Shaping an antibody against a Leucobacter helix-turn-helix protein

The starting design is an antibody Fv that sits across several helices and adjoining loops of its target, a helix-turn-helix protein from Leucobacter. All structures and binding outcomes here come from a prediction model, not from measurement.

Target: MLLVRQEIGDVLRDFRLQKGRTLRQVAGDASVALGYLSEVERGQKEASSEILAAVADALDTPLSVILGEVSERLAIVEGLSLPMPSRVPDTVPVELVSGYGSELVTR

Starting design: VH: EVKLVESGGGLVKPGGSLKLSCAASGFAFSEYRMSWVRQTPEKRLEWVVSIGVAGDTYYLDSVKGRFTVSRDNARNILYLQMTSLRSEDTAMYFCARDGYDEDTDLDAMDVWGAGTSVTVSS VL: DVLMTQTPLSLPVSLGDQASISCRSSQTLLRSNGDNDLDWFLQKPGQSPKLLIYKASNRFSGVPDRFSGSGSGTDFTLKISRVEAEDLGVYYCFQSLQYPRTFGGGTKLEIK

Structure prediction before any mutation:
């Protein structure tokens, strides 16, 4: 099971799309082959640390932010945390969501 | 025209060797992951191996150690070196391109060759 | 390995009928990004397989709109709204989420 490279690829693609960038633009800015970046985003190839840093720079996004998001998505898949709407919800208490919140929070 | 043409198939005895070739044209071959897929006489399709843009390889377990995929980007040729052939390796072998396109989110084997036949029989 | 199970094995139809082919995977094909890594191929008699549908529901270039794919997770369906003679052949589903990549056993679409 190679979930790590899939999550890395998905996160890179999501940040790229949020920034309105094309695959070609990011590959060019990171000085990587278009096909290589495509494989990385599709989870078919693990990028080296050098490539991850170059892509992060091309996305104007700190590598630590990218890896933090990867870590958070992996934790959900590993069952170490639940996808809560927010750790610090608005002033409306979330514990009043009966049946749902109690089973998620107990973990 | 995007085109893949396989060759090198034939009849071989168990334990024998064959080297398949796939000539690619009409696209930037070095920018694509390439795969070999085989079809058994029972018409079952089986993915065999992929080779990535950086030369990374992924094999079906039953062929690992016996088959070696390689690519020659200067000549646009994909190879499959087969050794220690078994009767269960008898199949039509197809070369396929793993296509991608960001505008359509394409991520699939979009171009196939016509195949080359391998028969392993005493 | 992800086991792919297609039903039916054979689907006899009259021209103009609607056809529906099922594919079930032994593990989810849904990625965390919402994509399903499930493709459909058609192999016409004497030809190599050709891509019809990718990511469960996207029609490949040049594929007529009478073909549609649906489903998510482990259950997927290919529908043909009005079968034409050129649609006859064997349909295969395929997953590319995990290695080894695996095909379904095929569904033969044939005239009654």

Residues are numbered sequentially along each chain, not by an antibody scheme. Heavy-chain CDR-H3 lays Tyr100 against target Gly35, Ser38 and Arg42, and its acidic residues pair with target Arg13, Arg16 and Arg42. CDR-H1 and CDR-H2 meet target Glu39 and Gln44, while light-chain CDR-L1 reaches target Glu7 and Asp10. Each variant is built on the working design, the best so far, and compared with it.

What do heavy-chain Y100F and E102D do in CDR-H3? Tyr100 hydrogen-bonds to the backbone of target Gly35. Glu102 pairs with target Arg16, rests against Thr22 and Leu23, and bonds to the Leu23 backbone.

Result: Predicted binding is stronger, and this becomes the working design. Phe100 gives up the hydrogen bond but extends its packing to target Leu23 and Leu34, while the shorter Asp102 pairs with both Arg13 and Arg16. Either better hydrophobic contact or better charge placement could be responsible.

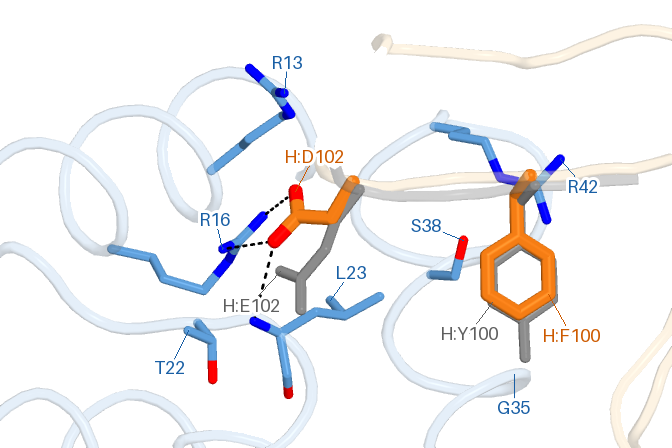
Heavy-chain Y100F and E102D near target Arg13, Arg16, Leu23 and Gly35, with old side chains gray, new ones orange and target residues blue. The close-ups each come from a single predicted structure, whose polar contacts are dashed; the text counts only contacts that most of the models share.

How does heavy-chain F100L fare with light-chain S32N? Phe100 covers target Leu23, Leu34, Gly35, Ser38 and Arg42, and Ser32 in CDR-L1 hydrogen-bonds to target Glu7.

Result: The variant is far less likely to bind, by the model, which cannot place it reliably. Leucine may cover the patch less well than a flat ring, or asparagine may fit poorly beside Glu7.

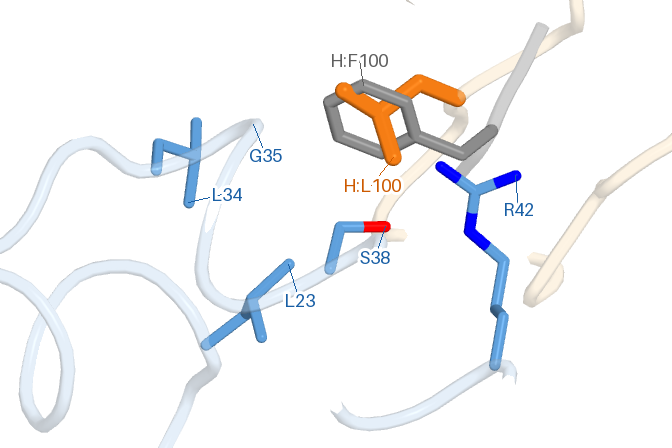
Heavy-chain F100L, laid onto the earlier pose, near target Leu23, Leu34 and Ser38.

What follows from heavy-chain D102G and light-chain N33L? Asp102 engages target Arg13, Arg16 and Leu23, while Asn33 in CDR-L1 hydrogen-bonds to target Asp10.

Result: Predicted binding is much weaker, with no dependable pose. Both replacements remove polar groups that face target charges, a plausible cost in either place.

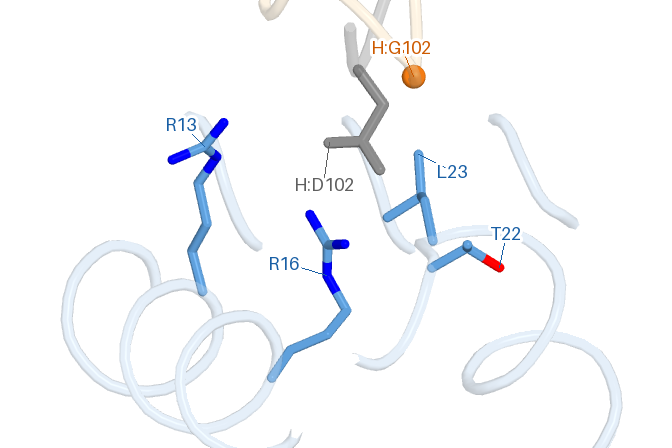
Heavy-chain D102G, laid onto the earlier pose, near target Arg13, Arg16 and Leu23.

Now consider heavy-chain G99Y and D105N with light-chain L97I. In CDR-H3, Gly99 grazes target Arg42 and Asp105 forms a salt bridge with Arg13; in CDR-L3, the Leu97 backbone bonds to target Gln6. What changes?

Result: This is a poorer predicted binder. Ile97 keeps the backbone bond, Asn105 hydrogen-bonds to Arg13, and Tyr99 finds no lasting partner. Heavy-chain Asp102 loses its bond to target Leu23 and nears the like-charged Glu41, suggesting that the loop shifts unfavorably.

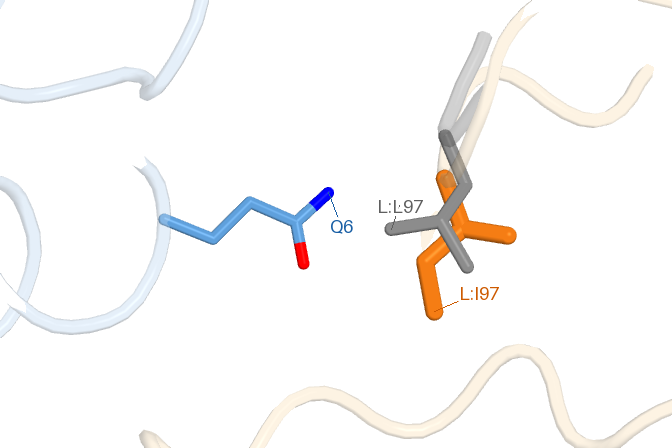
Light-chain L97I beside target Gln6.

What about heavy-chain R33N with light-chain Y99H? Arg33 in CDR-H1 lies against target Glu39 and Gln44, making a salt bridge and hydrogen bonds. Tyr99 in CDR-L3 only brushes target Arg5.

Result: The variant is predicted to bind far more weakly, and its placement is uncertain. Short, polar asparagine may lack the reach to cover Glu39, though the histidine could also contribute.

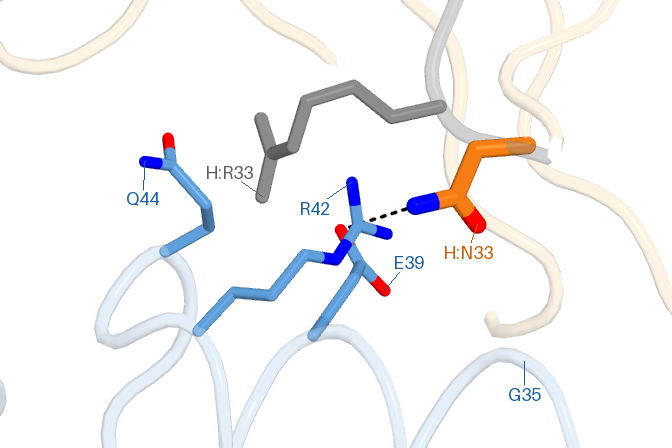
Heavy-chain R33N near target Glu39 and Gln44.

How do heavy-chain Y58K and D105E compare? Tyr58 in CDR-H2 here just skims target Gln44, and Asp105 pairs with target Arg13.

Result: Predicted binding is essentially unchanged, and the working design stays. Glu105 preserves the salt bridge, while Lys58 makes no consistent contact, so little appears to be gained or lost.

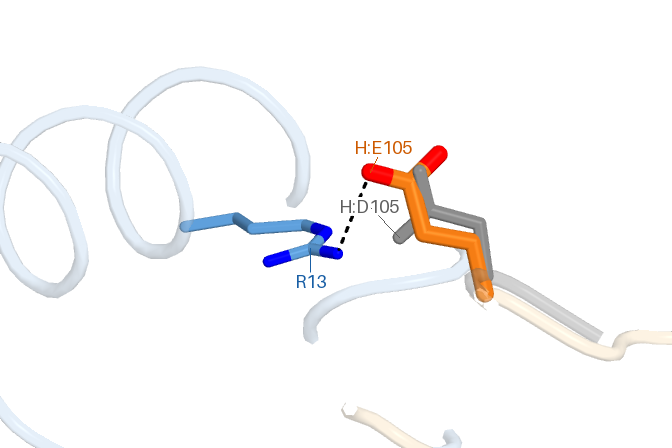
Heavy-chain D105E beside target Arg13.

What happens with heavy-chain R33L and L106G? Arg33 holds target Glu39 and Gln44, whereas Leu106 in CDR-H3 has no regular contact with the target.

Result: By the model, the variant is less likely to bind. Leu33 keeps only the packing on Glu39, and Gly106 remains out of contact. New salt bridges form elsewhere, but heavy-chain Asp102 loses target Arg16. Glycine may loosen the loop, adding to any cost of removing arginine.

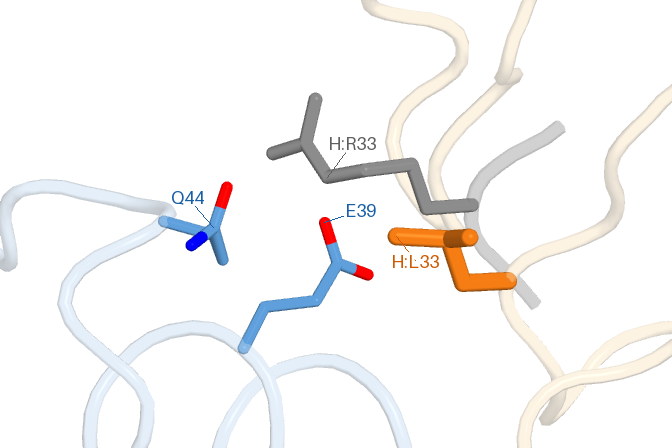
Heavy-chain R33L near target Glu39 and Gln44.

Where do heavy-chain D56G and D105N lead? Asp56 in CDR-H2 sits near the like-charged target Glu39, and Asp105 pairs with target Arg13.

Result: The variant is a much poorer predicted binder. Asn105 hydrogen-bonds to Arg13 and Gly56 makes no stable contact, while heavy-chain Arg33 loses its hold on Glu39. Asp56 may help position that arginine, which could outweigh relieving the repulsion.

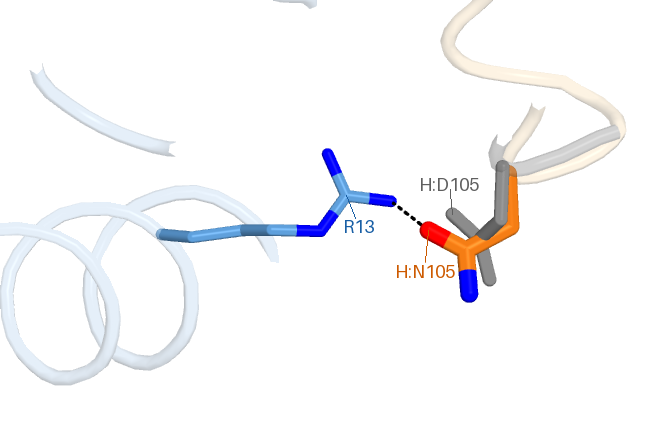
Heavy-chain D105N beside target Arg13.

What comes of heavy-chain R33M and D107Q with light-chain N33G? Arg33 engages target Glu39 and Gln44, Asp107 in CDR-H3 pairs with target Arg42, and Asn33 bonds to target Asp10.

Result: The variant is predicted to bind more tightly and becomes the working design. Met33 rests on Glu39, Gln107 rests on Arg42, and Gly33 lightly touches target Asp10, Asp14 and Arg73. Heavy-chain Asp56 gains a salt bridge to target Lys45, and Asp102 adds contacts with Thr22 and the Arg24 backbone. Better overall seating may offset the lost salt bridges, but no single replacement can be credited.

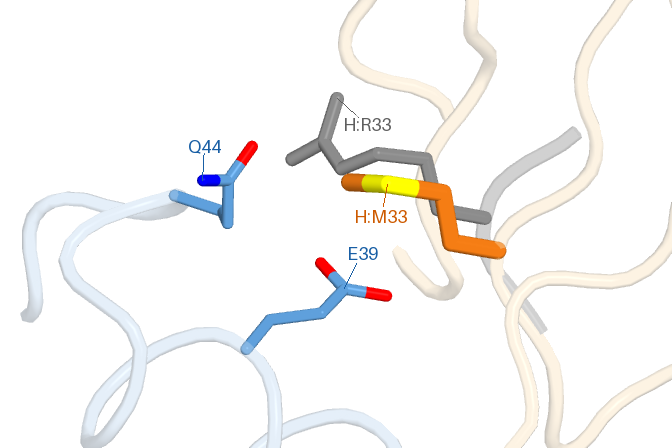
Heavy-chain R33M near target Glu39 and Gln44.

What is the effect of heavy-chain D56H and D102Y with light-chain G33W? Asp56 pairs with target Lys45, Asp102 engages Arg16 and the target backbone at Leu23 and Arg24, and Gly33 lies close to target Asp10.

Result: Predicted binding falls sharply, and no reliable pose emerges. The rings may crowd these sites, and they displace carboxylates suited to the nearby positive charges.

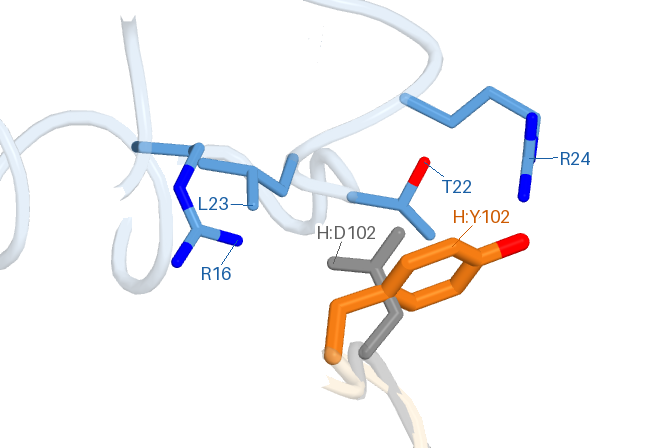
Heavy-chain D102Y, laid onto the earlier pose, near target Arg16, Thr22, Leu23 and Arg24.

How about light-chain S32A and R101F? Ser32 hydrogen-bonds to target Glu7, Asp10 and Arg73, while Arg101 in CDR-L3 sits near the like-charged target Arg42.

Result: The model rates this variant far less likely to bind. Ala32 retains only a backbone bond to Asp10, and Phe101 hardly reaches target Gln44. Losing the serine hydroxyl is a plausible cause, though it is not tested alone.

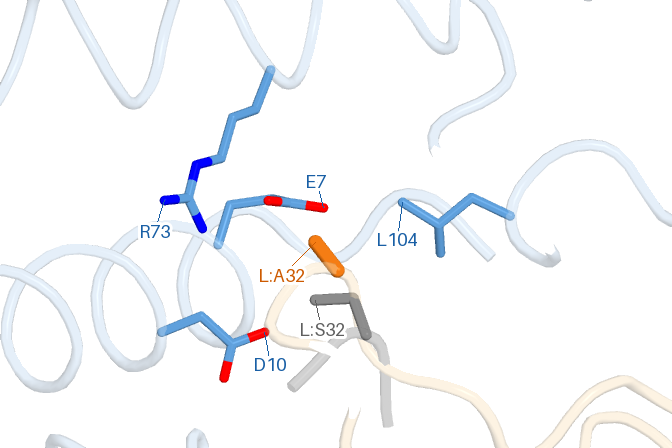
Light-chain S32A near target Glu7, Asp10 and Arg73.

Take heavy-chain A28S and F100Y with light-chain G33N. Ala28 in CDR-H1 stays off the target, Phe100 covers target Leu23, Leu34, Gly35 and Ser38, and Gly33 skims target Asp10. How does the combination fare?

Result: Predicted binding is weaker. Ser28 stays clear, Tyr100 covers the same residues, and Asn33 regains its bond to Asp10. The contacts do not explain the decline, although Tyr100 adds a hydroxyl with no evident target partner.

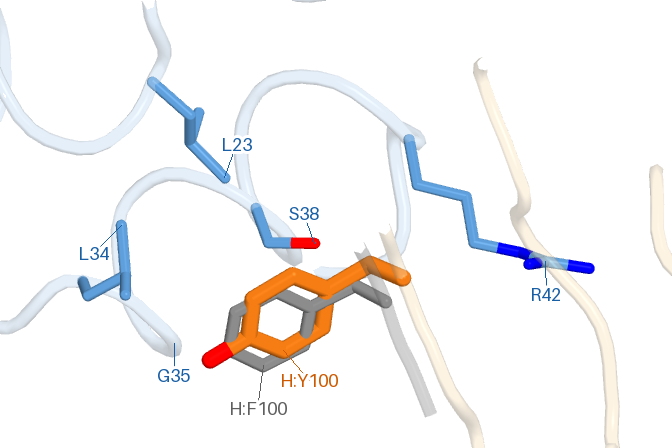
Heavy-chain F100Y near target Leu23, Leu34, Gly35 and Ser38.

What do heavy-chain Y58I and light-chain R31K and D35L bring? Tyr58 now bonds to the backbone of target Gln44. In CDR-L1, Arg31 pairs with target Asp10 and bonds to the backbone at Gln6, Glu41 and Arg42, while Asp35 pairs with target Arg13.

Result: This is a far poorer predicted binder, without a trustworthy pose. Lysine keeps the charge but probably cannot reproduce arginine's spread of hydrogen bonds, and the other replacements also remove polar groups.

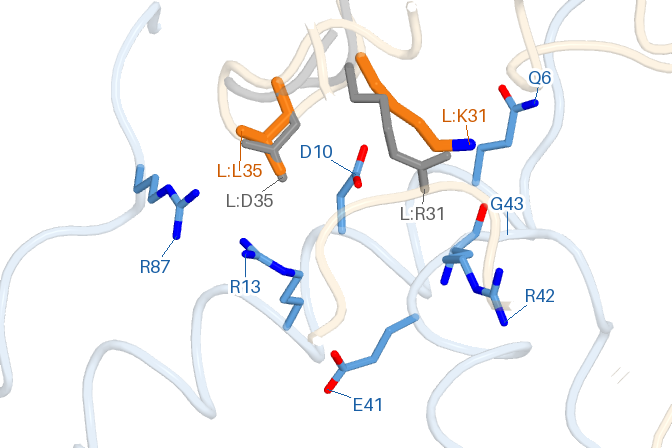
Light-chain R31K and D35L, laid onto the earlier pose, near target Asp10, Arg13, Glu41 and Arg42.

What happens with heavy-chain V53H and light-chain Q98L? Val53 in CDR-H2 nestles against target Gly35 and Glu39, its backbone bonding to Glu39. Gln98 in CDR-L3 grazes target Gln6.

Result: The variant is predicted to bind more weakly. His53 keeps the backbone bond but packs against target Tyr36, which heavy-chain Ala54 stops touching, and Leu98 meets target Met1. Compact valine may fit the helix surface better.

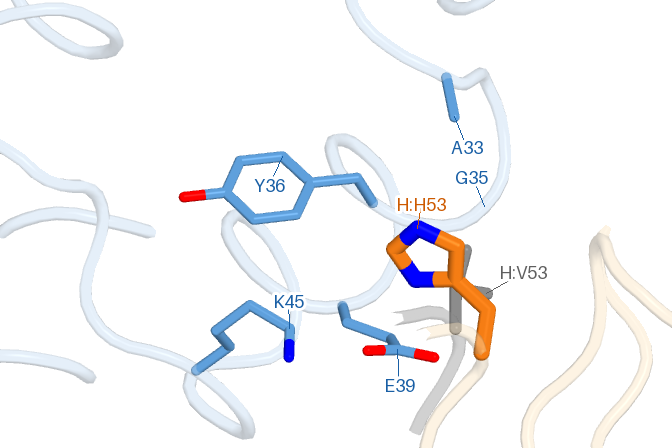
Heavy-chain V53H near target Gly35, Tyr36 and Glu39.

How do heavy-chain D105Q and Q107D combine with light-chain S32R? Asp105 pairs with target Arg13, Gln107 leans on target Arg42, and Ser32 bonds to target Glu7, Asp10 and Arg73.

Result: Predicted binding is much weaker. Gln105 hydrogen-bonds to Arg13, Asp107 forms a salt bridge with Arg42, and Arg32 forms one with Glu7 while touching target Val77. Heavy-chain Asp102 loses target Thr22 and Arg24, so the long arginine may be shifting the antibody despite the new charge pairs.

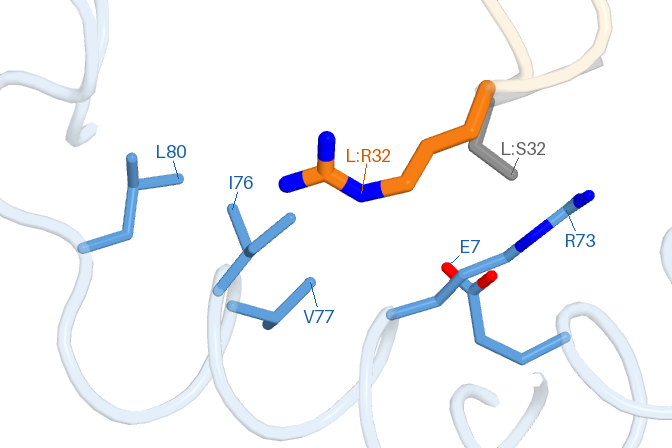
Light-chain S32R, with the old binder laid onto the new pose, near target Glu7, Arg73 and Val77.

What about heavy-chain F100L with light-chain G33P? Phe100 covers the target patch around Leu23 and Leu34, and Gly33 lies near target Asp10, Asp14 and Arg73.

Result: The variant is much less likely to bind, by the model, and has no settled pose. This echoes the earlier F100L variant, but proline could also distort CDR-L1.

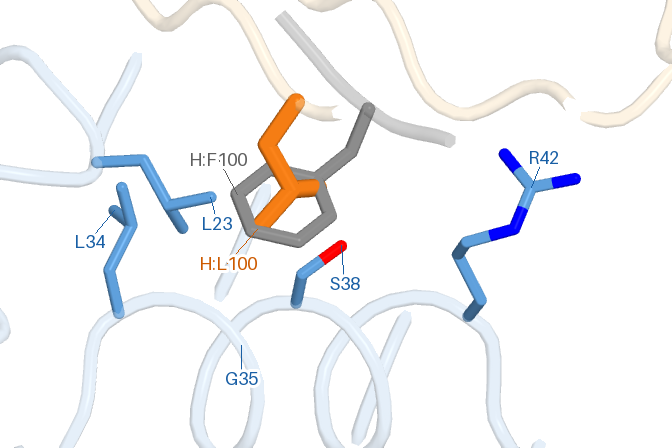
Heavy-chain F100L near target Leu23, Leu34, Gly35 and Ser38.

What follows from heavy-chain D98L and D105N in CDR-H3? Asp98 only brushes target Arg42, and Asp105 pairs with target Arg13.

Result: This is a better predicted binder and becomes the working design. Leu98 grazes target Gln44, while Asn105 settles against Leu23, Ser38 and Arg42 and hydrogen-bonds to Ser38 and Glu41. Heavy-chain Asp102 loses its salt bridge to target Arg16, but the backbones of heavy-chain Asp103 and Thr104 now bond to Arg16 and Arg13, respectively. The loop appears to rearrange. Both earlier D105N variants have weaker predicted binding, so the gain probably depends on Leu98 or the replacements already carried forward.

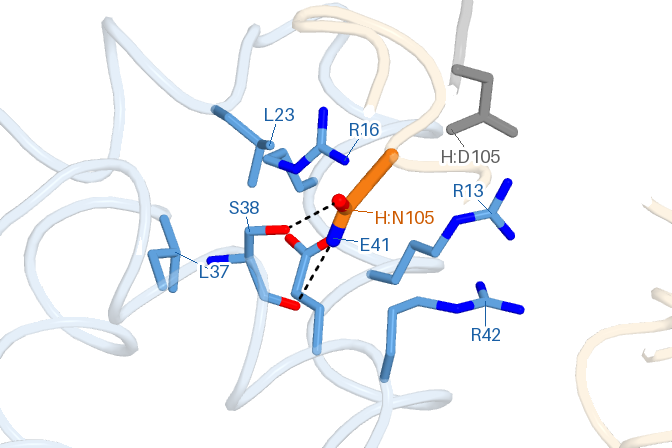
Heavy-chain D105N near target Leu23, Ser38, Glu41 and Arg42.

This last variant is the best overall, a far better predicted binder than the start, with a confidently modelled interface. It carries heavy-chain R33M, D98L, Y100F, E102D, D105N and D107Q, plus light-chain N33G.

Final design: VH: EVKLVESGGGLVKPGGSLKLSCAASGFAFSEYMMSWVRQTPEKRLEWVVSIGVAGDTYYLDSVKGRFTVSRDNARNILYLQMTSLRSEDTAMYFCARLGFDDDTNLQAMDVWGAGTSVTVSS VL: DVLMTQTPLSLPVSLGDQASISCRSSQTLLRSGGDNDLDWFLQKPGQSPKLLIYKASNRFSGVPDRFSGSGSGTDFTLKISRVEAEDLGVYYCFQSLQYPRTFGGGTKLEIK

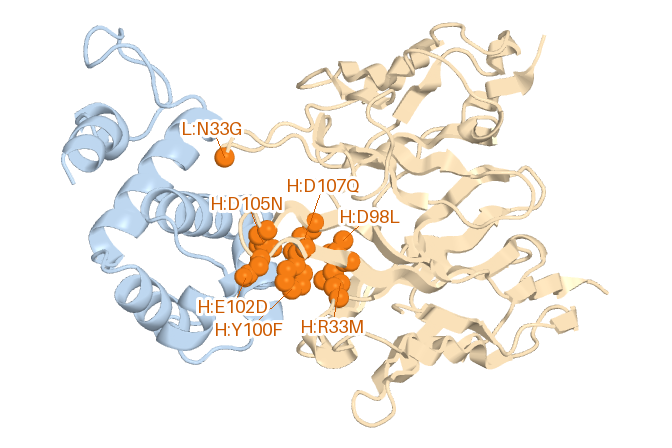
The whole final complex, with the target pale blue, the binder pale orange and side chains that differ from the start as orange spheres.

What does this target want? Every variant combines replacements, so the preferences are inferences. In the heavy chain, the predictions favor phenylalanine at 100 over target Leu23 and Leu34, and aspartate at 102 against the backbone of target Leu23 and Arg24. With leucine at 98, neutral amides at 105 and 107 suit the target's Ser38 and Arg42. Flexible methionine at 33 and compact valine at 53 cover target Glu39, with aspartate retained at 56.

In the light chain, the predictions favor arginine at 31 for target Asp10, a small hydroxyl at 32 for target Glu7 and Arg73, glycine at 33, and acids at 35 and 37 for target Arg13 and Arg42. They argue against bulk or proline at light-chain 33, replacing light-chain Ser32, leucine at heavy-chain 100, and removing the carboxylate at heavy-chain 102. They also caution against chasing salt bridges alone, since close fit and well-placed hydrogen bonds appear to matter at least as much.